# A nanobody interface on Enterococcus MoaE

An arginine projects from a helix of the molybdenum cofactor biosynthesis protein MoaE from Enterococcus, offering hydrogen bonds from a surface lined with glutamates. The starting design, a 120-residue nanobody, lays its CDR3 around this arginine and its CDR2 against a largely hydrophobic patch nearby. All structures and binding changes described here are predictions of a computational model, not measurements.

Target: MANIRLQKEPIDIATESDRLRSPFVGGIVTFSGTVREWTGDQQTAAIDYTAYEGMAQKEMQRLVEEIQTKQLSITLIHRIGRLQPMETAVFIGVAAPHRQAAFVACEYIIDRLKERVPIWKKEIAPNLAQEDI

Starting nanobody: QVQLQESGGGLVQAGGSLRLSCAASGSNISRRFIGWYRQAPGKEREQVAGIFKDVLTDYADSVKGRFTISRDNDTVYLQMNSLKPEDTAVYYCAARGPSPDYGGPVEYYWGQGTQVTVSS

A model of the two together, with the target as the first chain:
């Protein structure tokens, strides 16, 4: 079972995590990719995420299918649009009978997502001129 | 490109055991799900077992508890115990994804198959 989408709205992590529970699940591994405000001395005011949405959706489905088994429940949600610092840009949840399979699948999904899926980010710097006003 | 070569098939009495081997090579093989499939005459090919790395395993209900899939680097094994005549089939090893091509279905790369015959 897989739940895979692009989404403009903030991700309801509590609800998505609860959906992964079942009588056959003994381990749930989640990954949240969040927007950092500070990278060294560089400040990020926002990040704009854009995608070739049809292709991004298909590729997200494809990379999940590459490791999907009957024993895994997988959620993969990536946001599009403008995100503020501390917001979650990507949520991955993997539920399995045992934790090791959940870790392995979660790592596969995030690594392949970053390598293959046509989602772009543009970091938006603070407007220092507007701070003077 | 991915290449797969099965071995270990043969004739065995019911209740006996066989161990199949799949030597896999090619691009990104360590990060591919590799499965064992079987096809009996007149039937569709079905997945029997699968493994990703050495921990993520999957089994058909018909072989659960009798078959064990395992992996040592690029070699995947299928230990088949308590064999029954209905396990008679050609057994294939296959690797699925990843593929660098966008937008397509998940690709499968097949071996040549190895015959397993279980006699009464």
């Amino acid at each position: 079972m897989a739940n895979i989408r692009l989404q403009k709205e903030p991700i309801d992590i509590a609800t998505e995590s609860d959906r992964l529970r079942s009588p056959f699940v003994g381990g749930i591994v989640t990954f949240s990719g969040t927007v950092r405000e500070w990278t060294g001395d560089q400040q990020t005011a926002a990040i704009d995420y854009t995608a070739y949405e049809g292709m991004a959706q298909k590729e997200m489905q494809r990379l999940v299918e590459e490791i999907q088994t009957k024993q895994l429940s997988i959620t993969l949600i990536h946001r599009i649009g403008r995100l503020q610092p501390m917001e979650t840009a990507v949520f991955i949840g993997v539920a399995a009978p045992h934790r090791q399979a959940a870790f392995v699948a979660c790592e596969y999904i995030i690594d392949r997502l970053k390598e293959r899926v046509p989602i772009w980010k543009k970091e938006i710097a603070p407007n220092l001129a507007q701070e003077d006003i | 490109q991915v290449q797969l070569q099965e071995s270990g098939g043969g004739l065995v009495q019911a209740g006996g055991s066989l161990r199949l081997s799949c030597a896999a090579s090619g691009s990104n093989i360590s990060r591919r799900f590799i499965g064992w499939y079987r096809q009996a005459p007149g039937k569709e090919r079905e997945q029997v077992a699968g493994i990703f790395k050495d921990v993520l395993t999957d089994y058909a209900d018909s072989v659960k508890g009798r078959f064990t899939i395992s992996r040592d680097n690029d070699t995947v094994y299928l230990q088949m115990n308590s064999l029954k005549p209905e396990d008679t089939a050609v057994y294939y090893c296959a690797a699925r994804g990843p593929s660098p091509d966008y937008g397509g279905p998940v690709e499968y790369y097949w071996g040549q198959g190895t015959q397993v015959t279980v006699s009464s």

Numbering is sequential along each chain and follows no antibody scheme. Every change is made in the nanobody and compared with the template, meaning the best design so far.

## The CDR2 patch and the CDR3 loop

Round 1 makes L56I in CDR2, where the leucine rests against target T69, L72 and A101. The L56I variant shows better predicted binding and becomes the template. Isoleucine gives up T69, keeps L72 and A101, and reaches target V104 and A105, while binder V55 gains contact with A101. Branching closer to the backbone probably suits this patch of small aliphatic side chains.

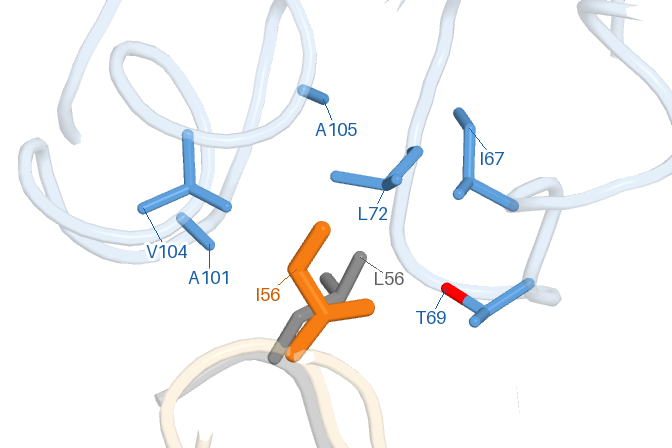
L56I beside target T69, L72, A101, V104 and A105, with the old side chain gray, the new one orange and target residues blue. These views use one predicted model apiece and draw its polar contacts as dashes; the discussion ignores those that don't recur across predictions.

Round 2 tests D101E in CDR3, where the aspartate's backbone hydrogen-bonds to target R62. The variant is predicted to be about as good a binder as the template, which stays unchanged. Glutamate makes the same backbone bond, so the length of the acidic side chain seems to matter little.

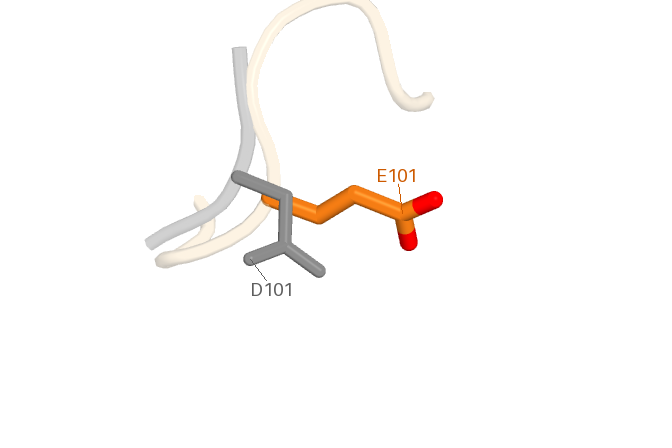
D101E, with no target residue close enough to be drawn.

Round 3 combines I56L+G103V. I56 sits on target L72, A101, V104 and A105, and the backbone of G103 bonds to target E59. Per the model, the pair severely impairs recognition of the target, and no reliable pose emerges. Since leucine at 56 merely restores the starting residue, suspicion falls mainly on the valine, which may hinder a backbone shape that glycine adopts easily.

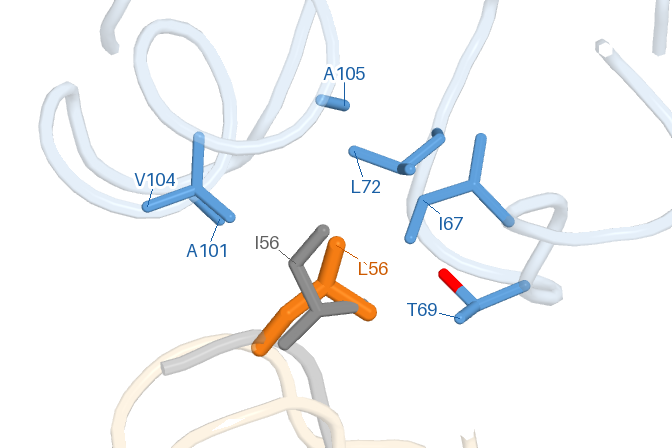
The I56L change beside target I67, T69, L72, A101, V104 and A105.

Round 4 introduces P98L+G104L in CDR3. P98 lies against target E66, and G104 makes a backbone hydrogen bond to target R62. With both introduced, predicted affinity falls sharply, and the model cannot place the nanobody with confidence. Losing proline's rigidity or glycine's freedom could distort the loop, but this round cannot separate the two.

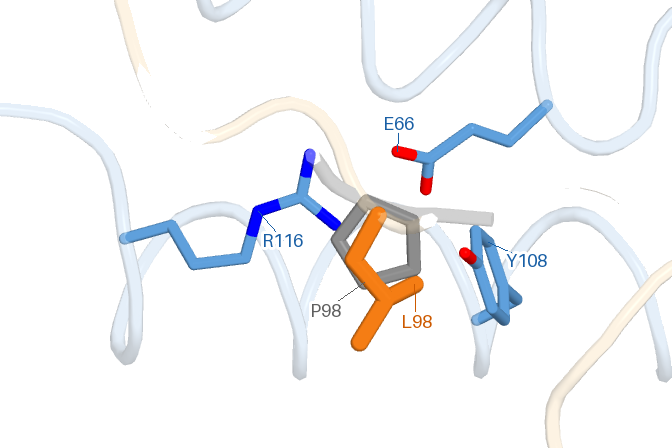
P98L near target E66, Y108 and R116, with the variant laid onto the earlier design's pose.

Round 5 makes S99P, at a serine that only grazes target R62 and E66 in the template. With S99P in place, the binder is predicted to underperform the template by a wide margin, and its pose becomes uncertain. Such light contacts hardly explain the loss. Proline removes the backbone NH and restricts the chain, which may disrupt the loop around R62.

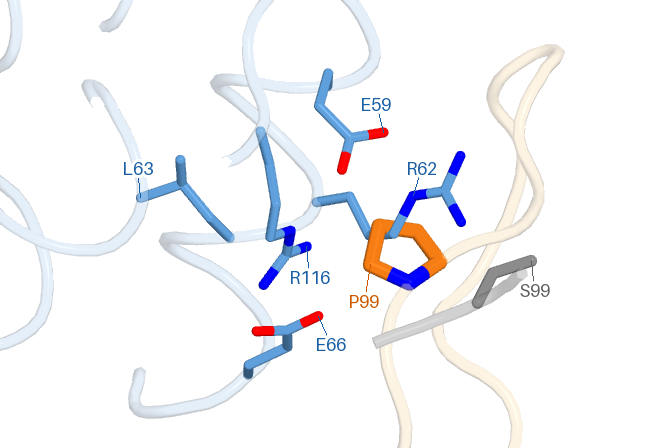
S99P near target E59, R62, E66 and R116, with the variant laid onto the earlier design's pose.

## Packing in the three loops

Round 6 tries I56W, replacing the isoleucine that contacts target L72, A101, V104 and A105. For the I56W variant, computed affinity declines steeply, and no dependable binding mode is found. A site that accepts leucine and prefers isoleucine probably lacks room for an indole ring.

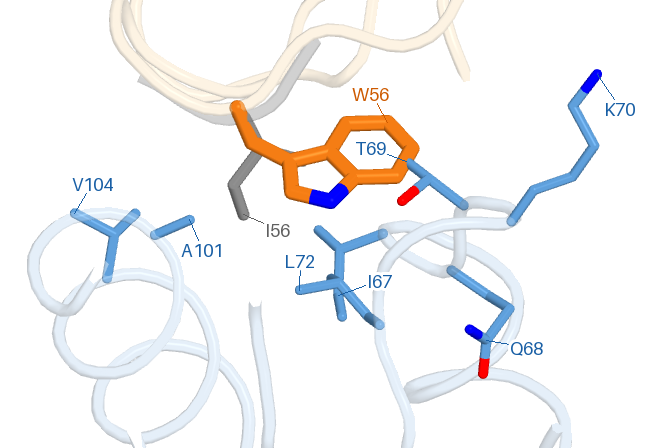
I56W among target I67, T69, L72, A101 and V104, with the variant laid onto the earlier design's pose.

Round 7 makes F52L in CDR2, where the ring nestles against target I67, V104 and Y108. The F52L variant shows far poorer predicted binding and has no well-defined pose. Leucine is also hydrophobic, so the size and flat face of phenylalanine are likely what this spot requires.

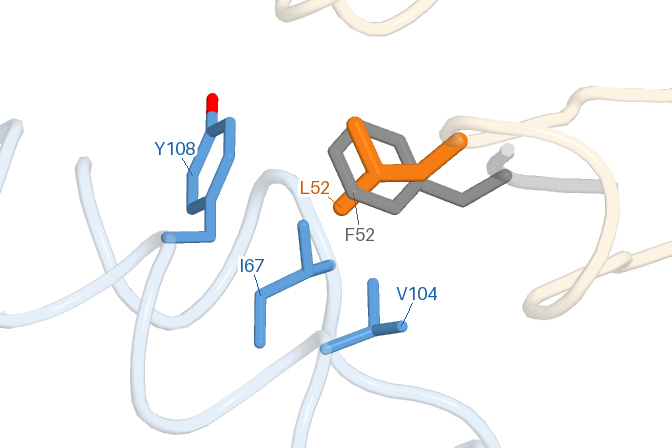
F52L beside target I67, V104 and Y108.

Round 8 tests G104R, at the CDR3 glycine whose backbone bonds to target R62. The variant is predicted to be a much worse binder than the template, and the model settles on no convincing complex. Arginine adds bulk where there was no side chain and brings positive charge near R62, and either could unsettle the loop.

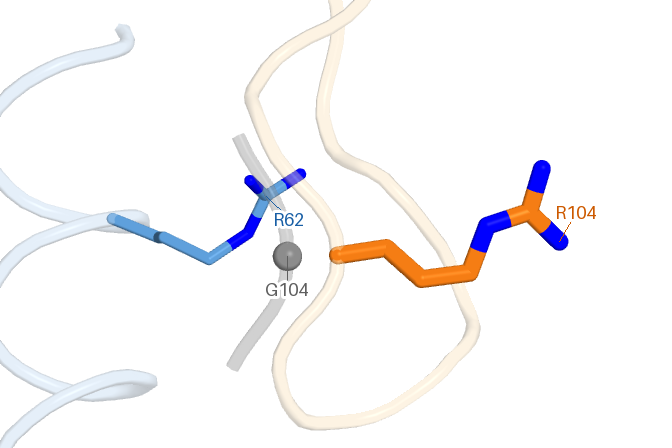
G104R next to target R62.

Round 9 makes F33G in CDR1, removing a ring that leans on target T69. Per the model, F33G greatly weakens recognition of the target, leaving the placement of the nanobody unresolved. Glycine gives up the packing surface and loosens the backbone, so the phenylalanine may support the loop as well as touch the target.

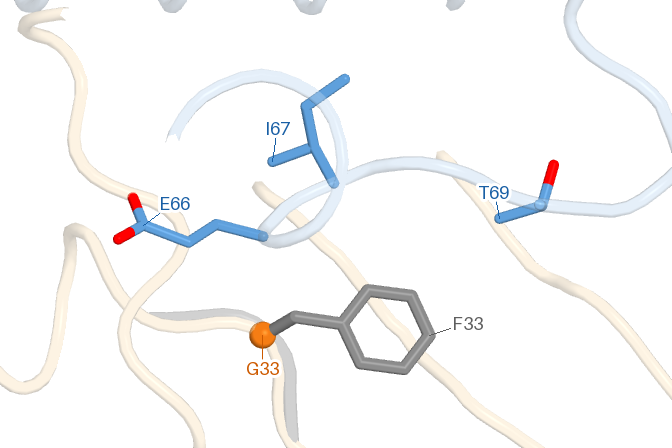
F33G near target E66, I67 and T69, with the variant laid onto the earlier design's pose.

Round 10 tries Y102W in CDR3, where the tyrosine covers target M55, E59 and P118. With Y102W introduced, predicted affinity holds roughly steady, and the template is retained. Tryptophan keeps M55 and P118 but loses E59. The position seems open enough to accept a larger ring without profiting from it.

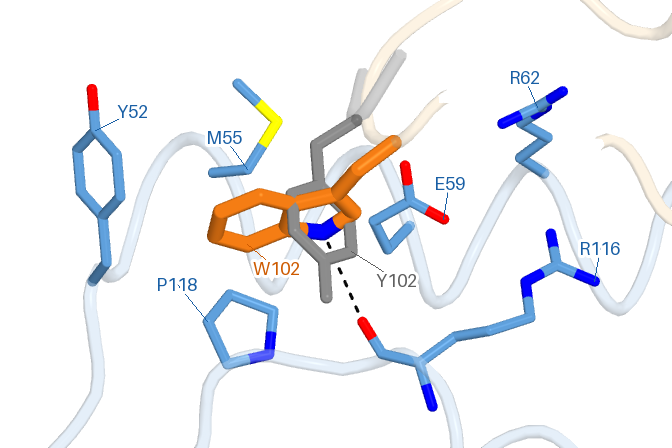
Y102W beside target Y52, M55, E59, R62, R116 and P118.

Round 11 makes K53L in CDR2, at a lysine that lies against target V104. With K53L in place, the binder is expected to fall far short of the template, and no trustworthy pose remains. The contacts do not explain this, since leucine would ordinarily suit a valine neighbor.

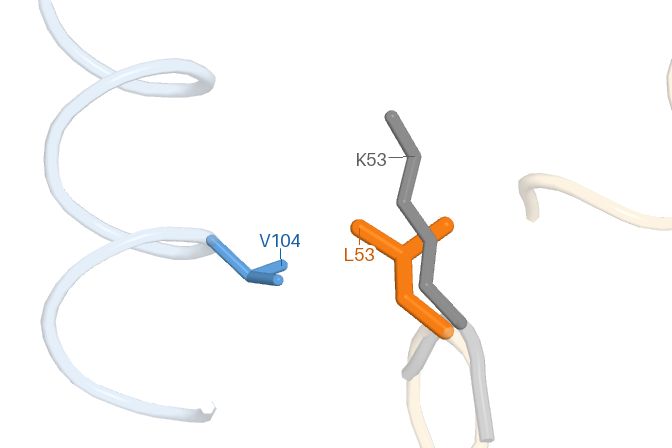
K53L next to target V104.

Round 12 tests G103L, at the CDR3 glycine with a backbone bond to target E59. For the G103L variant, modelled affinity drops sharply, and the complex is no longer confidently predicted. This single change supports the reading of round 3: position 103 probably needs glycine's flexibility or small size to approach the helix.

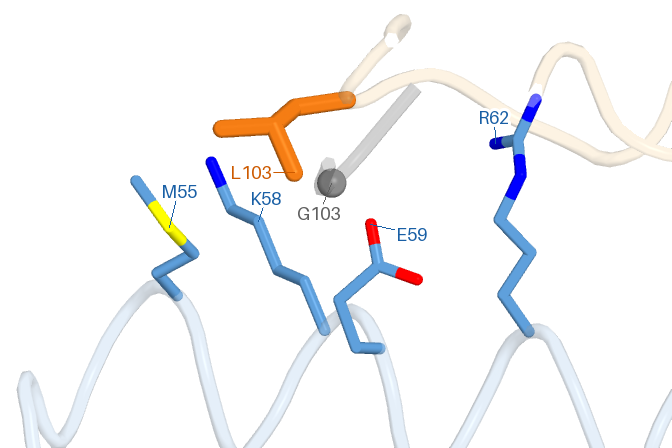
G103L near target M55, K58, E59 and R62.

## The CDR1 edge

Round 13 makes R31D, replacing an arginine that sits close to the like charge of target R112. The R31D variant shows better predicted binding and takes over as the template. Aspartate only brushes target Y108 and forms no salt bridge, so the gain probably comes from relieving repulsion.

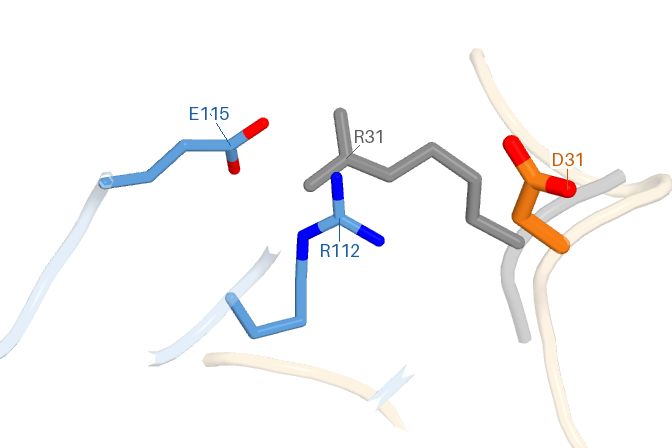
R31D near target R112 and E115.

## Contacts along the R62 helix and the K70 loop

Round 14 combines D101E+Y102L. The backbone of D101 bonds to target R62, and Y102 now rests on target M55 and E59. The variant is predicted to be a better binder than the template, and both changes are carried forward. E101 keeps the backbone bond, and L102 touches M55, E59 and target P118. Binder P98 gains contact with target R62 and R116, while binder V106 loses target E66. D101E alone was neutral in round 2, which hints that the smaller leucine lets the loop settle, but Y102L has not been tested separately.

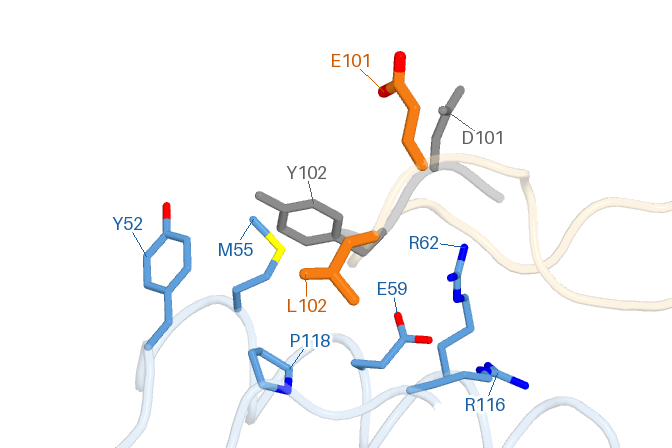
D101E+Y102L near target Y52, M55, E59, R62, R116 and P118.

Round 15 makes G97L in CDR3, where the glycine has only slight contact with target E66. Per the model, G97L enhances recognition of the target, and it joins the template. The leucine has no persistent target contact. Binder D61 even loses a salt bridge to target K70, and binder P98 leaves target R116. The contacts therefore do not account for the gain, though replacing glycine may steady the loop.

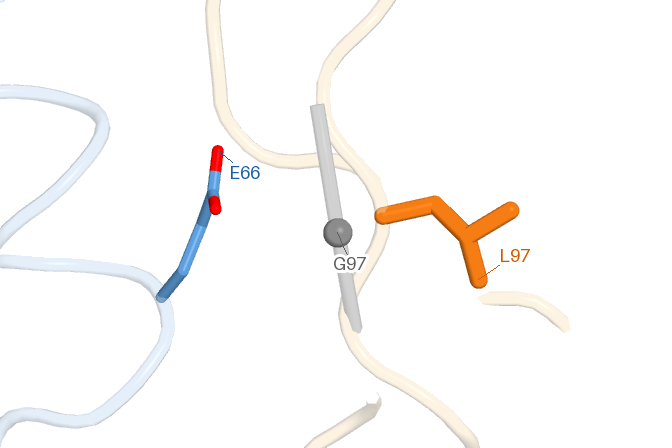
G97L near target E66.

Round 16 applies G104R to the current template, in which the glycine's backbone still bonds to target R62. With G104R introduced, computed affinity falls sharply. This time a pose is obtained: the backbone bond survives, and binder V106 regains target E66. However, binder S99 loses a hydrogen bond to R62, and binder L102 leaves target P118. As in round 8, added bulk or charge probably disturbs the fit of the loop.

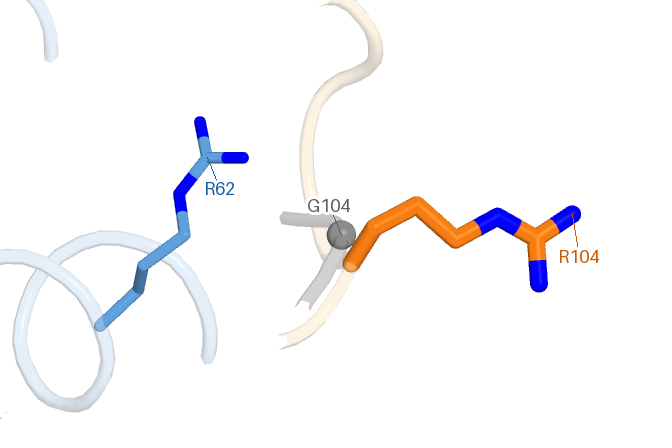
G104R beside target R62.

Round 17 combines D58E+P98M. Binder D58 in CDR2 lies against target T69 and K70, and P98 against target R62 and E66. With the pair in place, the binder is predicted to fall well below the template, and neither change is kept. Binder E58 retains T69 and bonds to the K70 backbone, but binder Y59 loses its own backbone bond to K70. M98 touches only E66, binder R96 stops packing against E66, and binder S99 loses its backbone bond to R62. Both loops appear to shift, so neither change can be singled out.

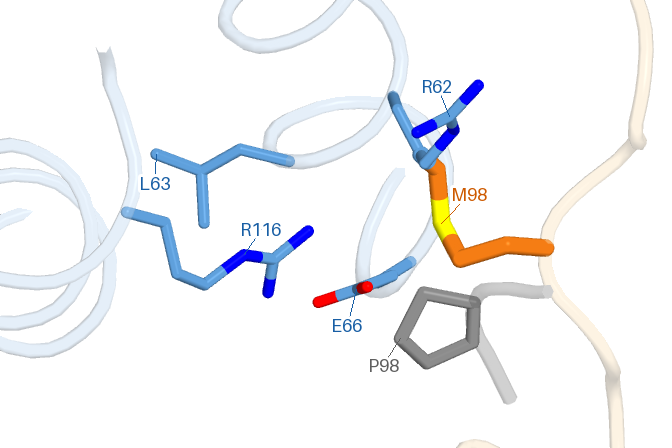
The P98M change near target R62, L63, E66 and R116.

## What the target wants from a binder

The best design is the template from round 15, carrying R31D+L56I+G97L+D101E+Y102L. It has a confidently modelled interface and is predicted to bind far better than the starting nanobody.

Final nanobody: QVQLQESGGGLVQAGGSLRLSCAASGSNISDRFIGWYRQAPGKEREQVAGIFKDVITDYADSVKGRFTISRDNDTVYLQMNSLKPEDTAVYYCAARLPSPELGGPVEYYWGQGTQVTVSS

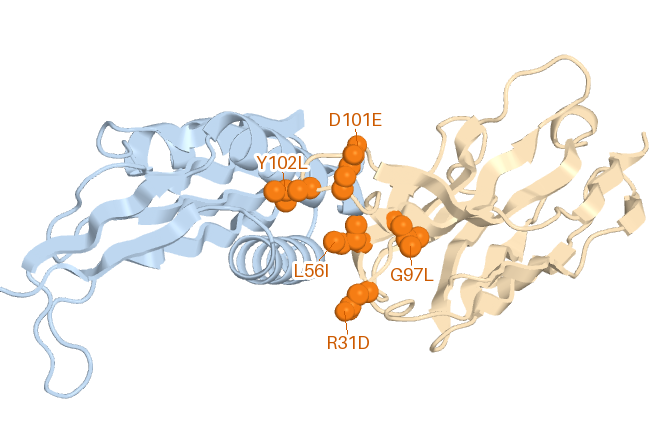
The final complex, with the target pale blue, the binder pale orange and side chains that differ from the start as orange spheres.

Around target R62, the predictions favor a CDR3 that hydrogen-bonds largely through its backbone. Binder S99, E101 and G104 engage R62, and G103 engages target E59, with P98 and V106 packing alongside and R96 bonding to the target backbone at E65 and Q68. Glycine is preferred at binder positions 103 and 104, and every variant that replaces P98 fares badly, although always with a second change. Position 101 accepts either acidic residue. Position 102 accepts aromatic rings against target M55, and the best design pairs leucine there with E101. Leucine is also favored at 97, apparently for indirect reasons.

On the patch formed by target I67, L72, A101, V104, A105 and Y108, the predictions favor closely fitted side chains: phenylalanine at binder position 52 and isoleucine at 56, with K53 and V55 retained. Binder F33, D58 and Y59 hold the target loop at T69 and K70, and aspartate is preferred to arginine at binder position 31, near target R112.

The predictions argue against positive charge at binder position 31, bulky side chains at 103 and 104, proline at 99, tryptophan at 56, leucine at 53, and loss of the rings at 33 and 52.